# Designing a minibinder for a Flavobacterium T9SS protein

The target is the T9SS sorting signal type C domain-containing protein from Flavobacterium.

Target sequence: MCFISKKLKTDNFETETNRIFIFVNKKNIKIDAVKNSIKNISVFDILGRQIYQKNEIRSSKFSIENLPSQNQILLIKVTLDDGSITTQKIIF

Starting minibinder: SEKETKLRLAEIMADITQAKLEYKDNKNNKKLAKKAKKEFRRYLRSIKKYLSLLSKKPAKEEREFYREQLKEVAALD

This is the structural model for those sequences.
């Protein structure tokens, strides 16, 4: 964890027009697409198994509640209404 | 330590999985496909190194993941 924590603190790169912020609070994941509208959110574990899917959100903000996972790396795939797709790693 | 090695394996596995998702999203671009294949092979070399540092039991799921990725990268040809 120490090695990863130092890297994660200093390397928070976002695209200039599709900035997406992802926050972890206990068993909740909050996604904030700022100016963009979120279409879909998919969550994958590191083995590529899909553990969550939400479609047709149509909002710049969304919260995934009570996800049953524990202390692991998750991949958050966010599809915006403009068709752009970003995938970010988080420590849940 | 074994704990640090498992954490590094998880990071590499996540990188591989992220690259596959991005490849699927851009699969109709031959240039990106070739680049993604090169990245898969690079990550596979890295994960192989860390797998050799672990005892057999704690790395079972990671070794299975590695074997599946070898099959997938070969199928890209």
């Amino acid at each position: 964890m120490c090695f990863i924590s130092k890297k994660l603190k200093t390397d928070n790169f976002e695209t200039e027009t599709n900035r997406i912020f992802i926050f972890v609070n206990k068993k909740n994941i909050k996604i904030d697409a700022v100016k963009n509208s979120i279409k879909n959110i998919s969550v994958f574990d590191i083995l590529g198994r899909q553990i969550y899917q939400k479609n047709e959100i149509r909002s710049s903000k969304f919260s995934i509640e009570n996800l049953p996972s524990q202390n692991q790396i998750l991949l958050i795939k966010v599809t915006l209404d403009d068709g752009s797709i970003t995938t970010q790693k988080i420590i849940f | 330590s074994e704990k640090e090695t498992k954490l590094r394996l998880a990071e590499i596995m996540a990188d591989i999985t992220q690259a596959k998702l991005e490849y699927k999203d851009n699969k109709n671009n031959k240039k990106l496909a070739k680049k993604a294949k090169k990245e898969f092979r690079r990550y596979l070399r890295s994960i192989k190194k860390y797998l050799s540092l672990l005892s057999k039991k704690p790395a079972k799921e990671e070794r299975e993941f590695y074997r599946e990725q070898l099959k997938e990268v070969a199928a890209l040809d």

Every structure and binding outcome here is a computed prediction, not a laboratory measurement.

## Helix 1 and the target's strands

Do L7K and A14R, both in helix 1, gain or lose affinity? Predicted affinity falls sharply. Binder Leu7 has no steady contact, but Ala14 nestles against the target's Ile46, Ile73 and Lys89. The candidate has no reliable pose. A long, positive arginine probably fits poorly there, though the two replacements cannot be separated.

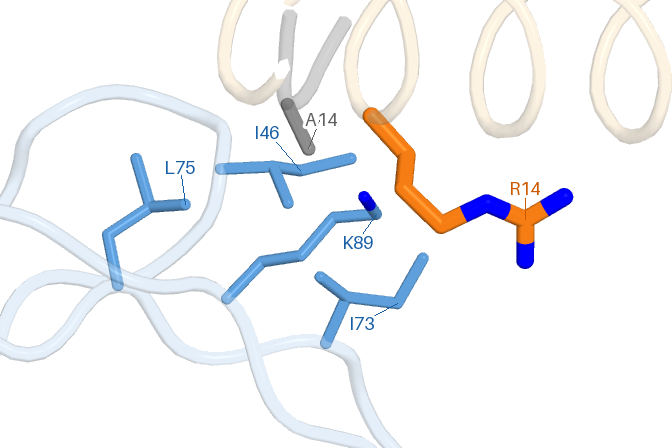
A14R near target Ile46, Ile73, Leu75 and Lys89, with the old side chain gray, the new one orange and target residues blue. In every panel, a dashed line is a polar contact in that particular model; the description keeps to bonds found in a majority of the models.

Are Q18A in helix 1 and Q69N in helix 3 a gain, a loss or a wash? A predicted gain, and they become the running best. Binder Gln18 hydrogen-bonds to the backbone of target Thr87, whereas alanine rests against target Leu75. Position 69 stays off the interface. A nonpolar contact may be worth more here than the hydrogen bond, but neither replacement is tested alone.

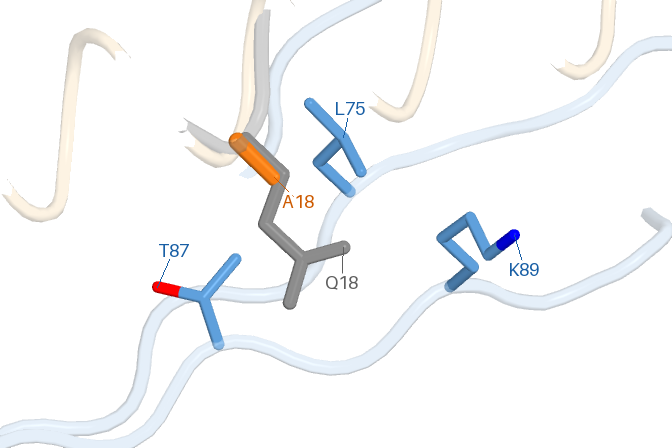
Q18A beside target Leu75, Thr87 and Lys89.

## Helix 3 and the target's loop

Is combining T5I, L32K, E61K and F65T bad news for binding? Yes, predicted binding suffers badly. Binder positions 5, 32 and 61, in helices 1, 2 and 3 respectively, have no steady contact before or after. Phe65 in helix 3 leans on the target's Leu47, which the smaller threonine only grazes. Losing that hydrophobic cover may contribute.

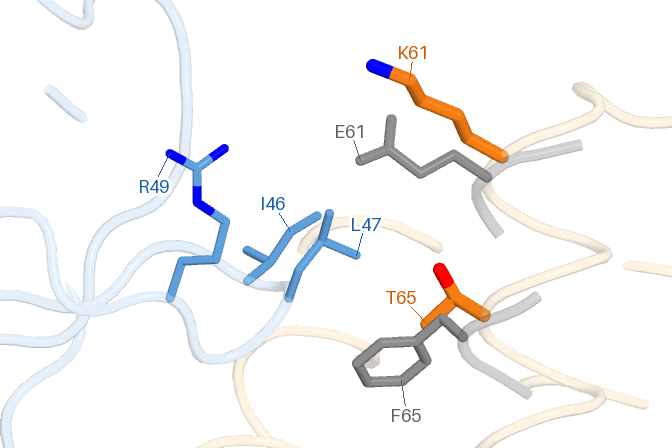
F65T and E61K near target Ile46, Leu47 and Arg49.

## Along helix 1, and behind the interface

Does L21F, in helix 1, raise or lower affinity? Predicted affinity rises, making this the running best. Binder Leu21 touches the target's Phe44, and phenylalanine keeps that contact while reaching Leu75 and Lys77. The broad ring probably covers more of the nonpolar surface on these strands, including the hydrocarbon stem of the lysine.

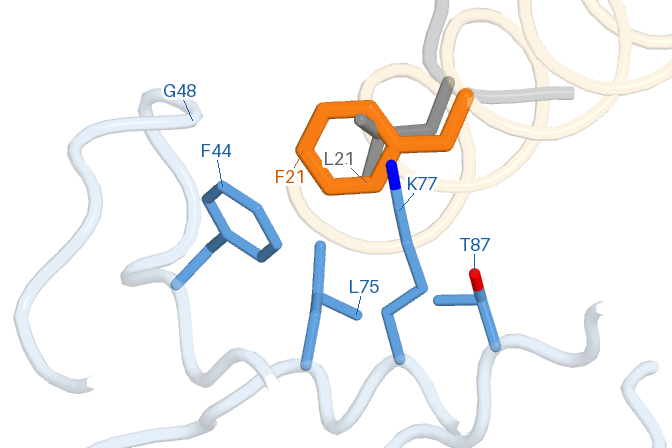
L21F among target Phe44, Leu75, Lys77 and Thr87.

What about A10K, M13I and A18I in helix 1, with V73L in helix 3? Another predicted gain, and all four carry forward. Binder Lys10 settles against target Ile46, which alanine only brushed, and Ile13 keeps methionine's contact there. Ile18 turns faint contacts into packing against target Leu75, Thr87 and Lys89, while binder position 73 stays clear.

Meanwhile, binder Ala14 loses target Lys89 and binder Phe21 loses target Leu75. Fuller packing overall may explain the gain, but no single replacement earns the credit.

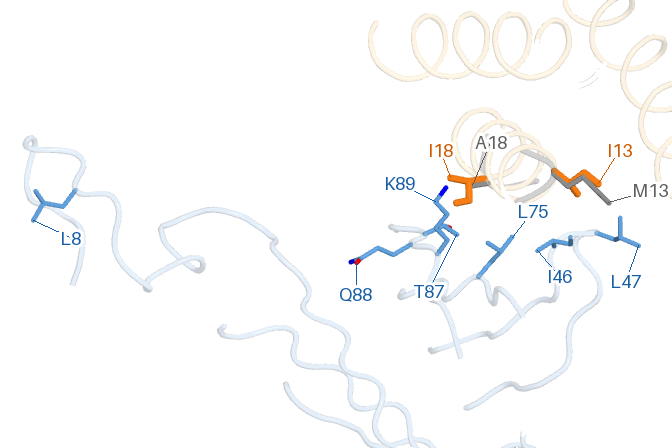
A18I and M13I with target Ile46, Leu47, Leu75, Thr87 and Lys89.

Is L32K on its own bad news? No, predicted binding is about the same, and the running best stays. Neither leucine nor lysine at this helix 2 position steadily touches the target. That makes L32K an unlikely cause of the earlier loss, although the surrounding design has since changed.

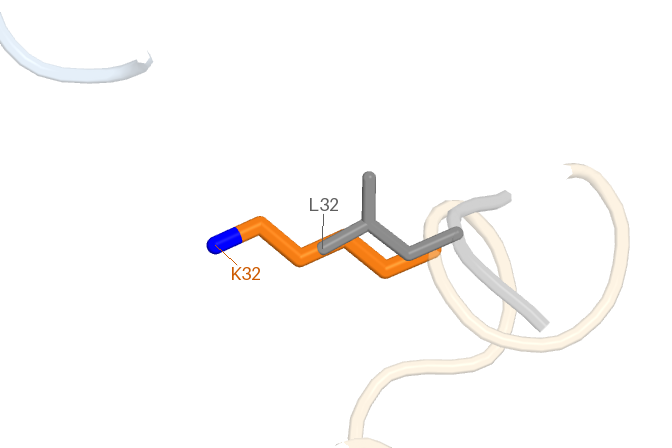
L32K, with no target residue close enough to draw.

Does F21E gain or lose affinity against the running best? It is predicted to lose affinity. In helix 1, the binder's Phe21 now lies across the target's Phe44, Lys77 and Thr87. Glutamate trades that packing for a salt bridge to Lys77. The charge pair apparently cannot repay the lost ring, consistent with this position preferring a large hydrophobic side chain.

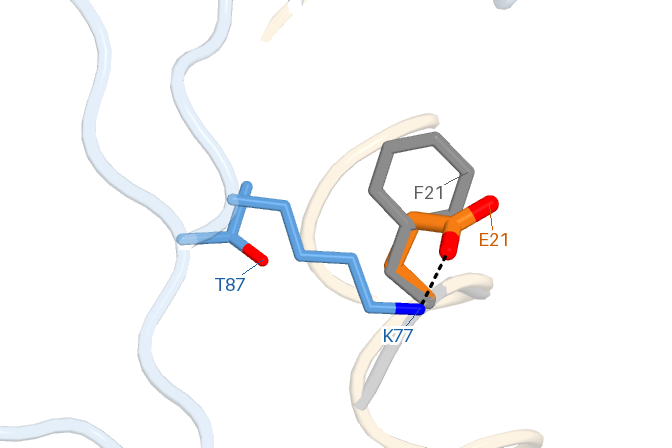
F21E near target Lys77 and Thr87, with the old binder laid onto the new pose.

How do I18P, F21V and D25G in helix 1 fare with F65Y in helix 3? They bring a large predicted loss, with no dependable pose. In the running best, binder Ile18 and Phe21 cover the target's strands, Asp25 pairs with target Lys77 and touches Ile85, and Phe65 meets target Leu47. Proline and glycine both tend to destabilize helices, and valine offers less surface than phenylalanine. Any of these could contribute, so little is learned about tyrosine at 65.

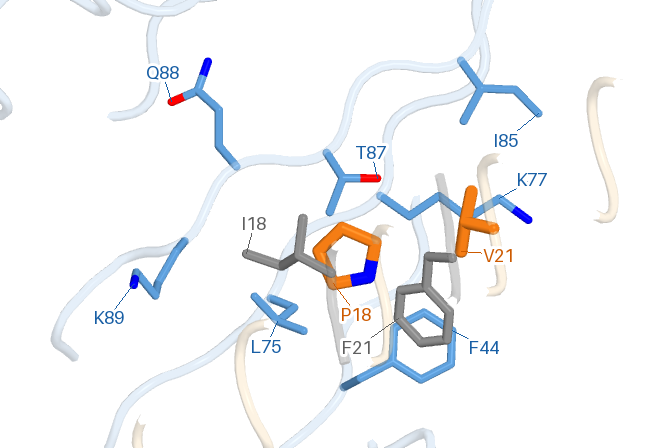
F21V and I18P facing target Phe44, Leu75, Lys77, Thr87 and Lys89.

Does D15N hurt binding? No, the prediction is essentially unchanged, and aspartate stays. Binder Asp15, in helix 1, forms a salt bridge with the target's Lys89, and asparagine substitutes a hydrogen bond. A neutral polar partner seems to be enough for this lysine.

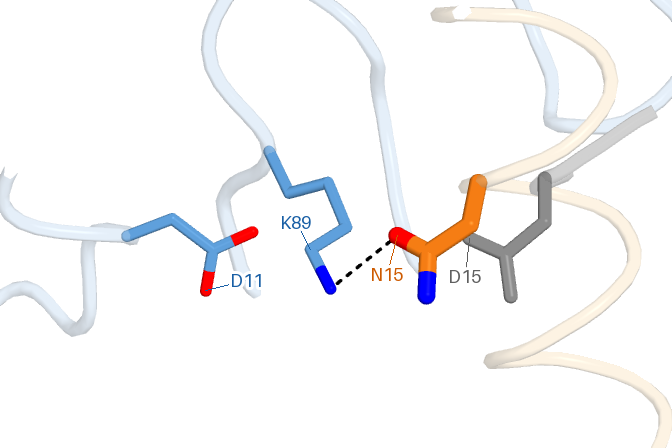
D15N near target Lys89 and Asp11.

Does A14W add affinity or cost it? Predicted affinity drops steeply. Binder Ala14 sits against the target's Ile46, and with tryptophan the model finds no convincing pose. Together with the earlier arginine candidate, this suggests that this spot on helix 1 has too little room for a bulky side chain, even a hydrophobic one.

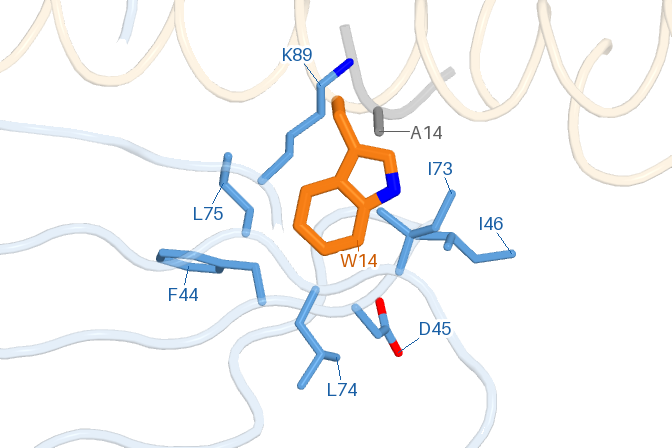
A14W with target Phe44, Ile46, Ile73, Leu75 and Lys89.

Are K6I, A59V and E72Y a gain, a loss or a wash? A predicted gain, and the trio joins the running best. These binder positions lie in helix 1, a loop and helix 3, respectively. None has a steady target contact before or after, so the contacts do not explain the improvement.

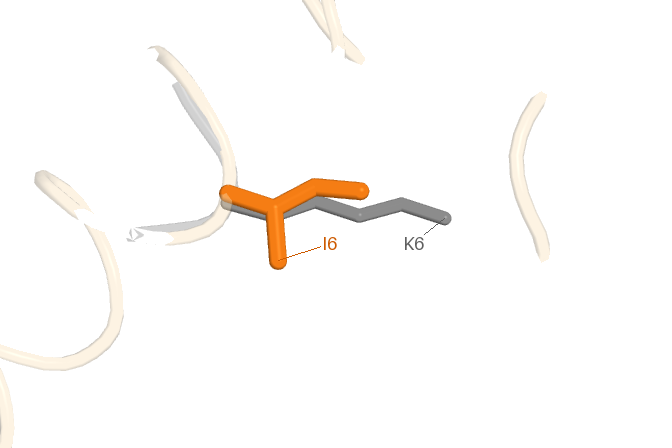
K6I, with the old binder laid onto the new pose and no target residue close enough to draw.

Is pairing A14S in helix 1 with L32M in helix 2 bad news? No, it is neutral in the prediction, and neither is kept. Serine preserves alanine's contact with the target's Ile46 and adds a hydrogen bond to its Lys89, while binder position 32 remains out of contact. Serine is probably small enough to fit, but the extra bond brings no evident benefit.

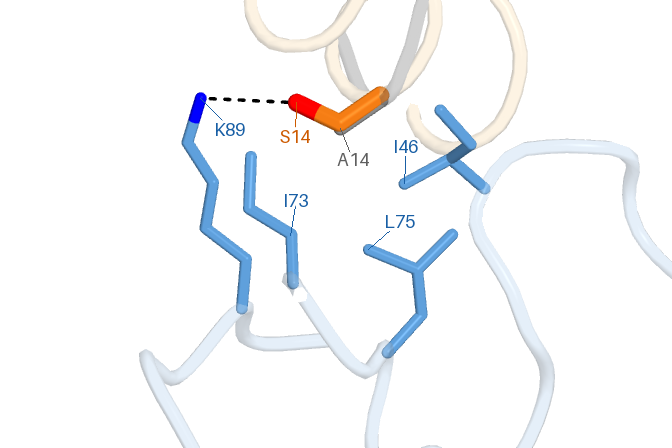
A14S beside target Ile46, Ile73, Leu75 and Lys89.

Do E11R, I13E, I18T and F21P, all in helix 1, raise or lower affinity? They lower predicted affinity greatly, leaving no trustworthy pose. Binder Glu11 only skims target Ile73 and Lys89, but Ile13 meets target Ile46, and Ile18 and Phe21 cover the strands. The candidate makes two hydrophobic positions polar and swaps the ring for a helix-breaking proline. Each is a plausible cause, and none is isolated.

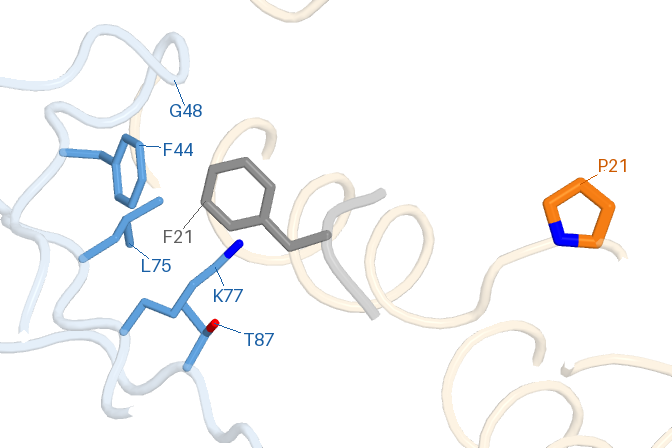
F21P near target Phe44, Leu75, Lys77 and Thr87, with the variant laid onto the earlier design's pose.

Where do I18A in helix 1 and K38R in helix 2 leave binding? The prediction is a wash, so the running best stands. Binder Ile18 presses on target Leu75 and Lys89, while alanine only lightly touches Leu75 and Thr87. Position 38 stays off the interface. Binder Ala14 regains target Lys89 and binder Phe21 regains target Leu75, so the neighbors may compensate. Isoleucine at 18 looks dispensable.

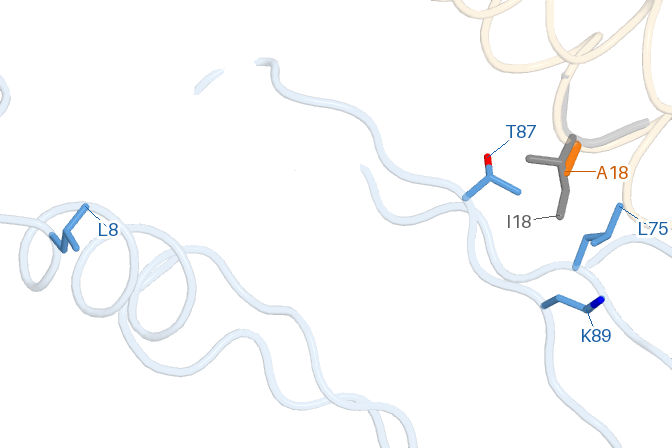
I18A near target Leu75, Thr87 and Lys89.

## A binder loop and helix 3

Is N29Y, in the loop after helix 1, bad news? Yes, predicted binding is far weaker. Neither asparagine nor tyrosine steadily touches the target. Elsewhere, binder Ile18 picks up target Thr87 and binder Phe21 loses target Lys77, but these small shifts hardly account for so large a drop.

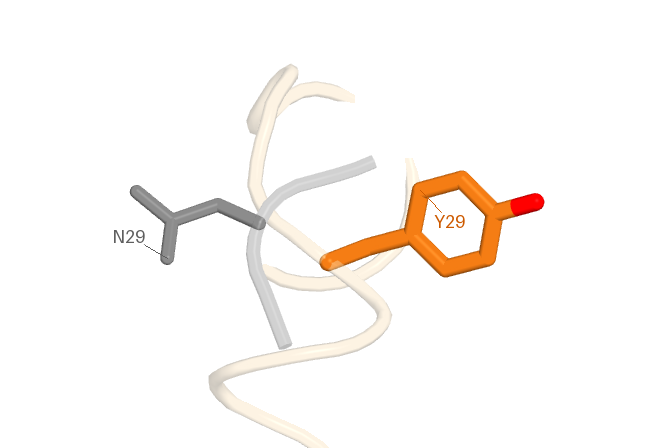
N29Y, with the old binder laid onto the new pose and no target residue close enough to draw.

Do K27R, L32K, E61K and F65T together gain or lose affinity? They are predicted to lose it. Binder positions 27, in a loop, and 32, in helix 2, make no steady contact. In helix 3 of the running best, Glu61 touches target Leu47 and forms a salt bridge with target Arg49. Lysine instead puts a positive charge beside that arginine.

Binder Thr65 still meets target Leu47, as phenylalanine does, and binder Ile18 again gains target Thr87 as Phe21 loses target Lys77. Charge repulsion is a plausible contributor, but the earlier candidate with E61K and F65T loses without any such contact, so it may not be the whole cause.

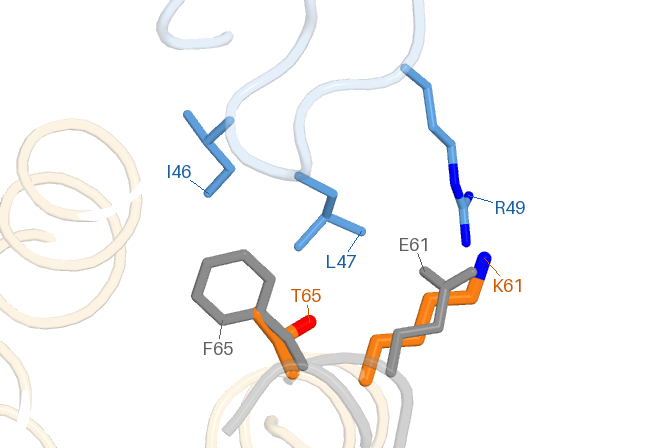
E61K and F65T near target Ile46, Leu47 and Arg49.

## The whole interface

The best design overall carries K6I, A10K, M13I, Q18I, L21F, A59V, Q69N, E72Y and V73L. It has a confidently modelled interface and is predicted to bind far better than the start.

Final sequence: SEKETILRLKEIIADITIAKFEYKDNKNNKKLAKKAKKEFRRYLRSIKKYLSLLSKKPVKEEREFYRENLKYLAALD

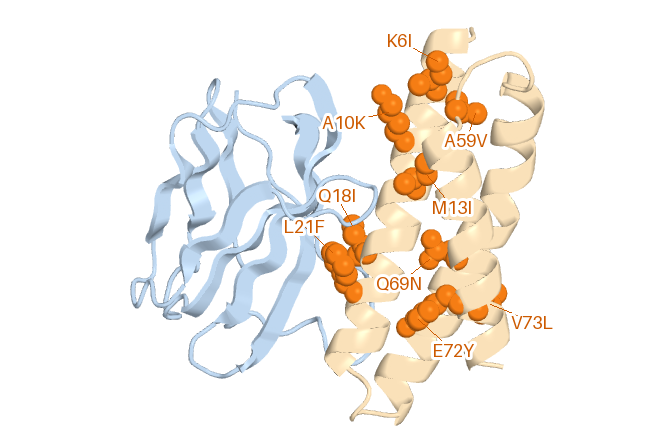
The final complex, with the target pale blue, the binder pale orange and side chains that differ from the start as orange spheres.

The predictions favor a largely nonpolar face on helix 1. Binder Lys10, Ile13 and Ala14 gather around target Ile46, with position 14 needing to stay small, as alanine or serine. Binder Thr17, never varied, hydrogen-bonds to the backbone of Ile46 and touches target Leu75. Position 18 accepts isoleucine or alanine, while position 21 does best with an aromatic ring over target Phe44, Lys77 and Thr87.

Around this patch, the favored design meets positive target residues with acidic ones: Asp15 with target Lys89, Asp25 with target Lys77, and Glu61 with target Arg49. Asparagine serves about equally well at 15. Binder Glu61 and Phe65 also cover target Leu47, though neither is tested alone.

The predictions argue against bulk at binder position 14, glutamate at 21 and tyrosine at 29. With less certainty, because other replacements accompany them, they also disfavor proline or glycine in helix 1's binding face and lysine at 61 combined with threonine at 65.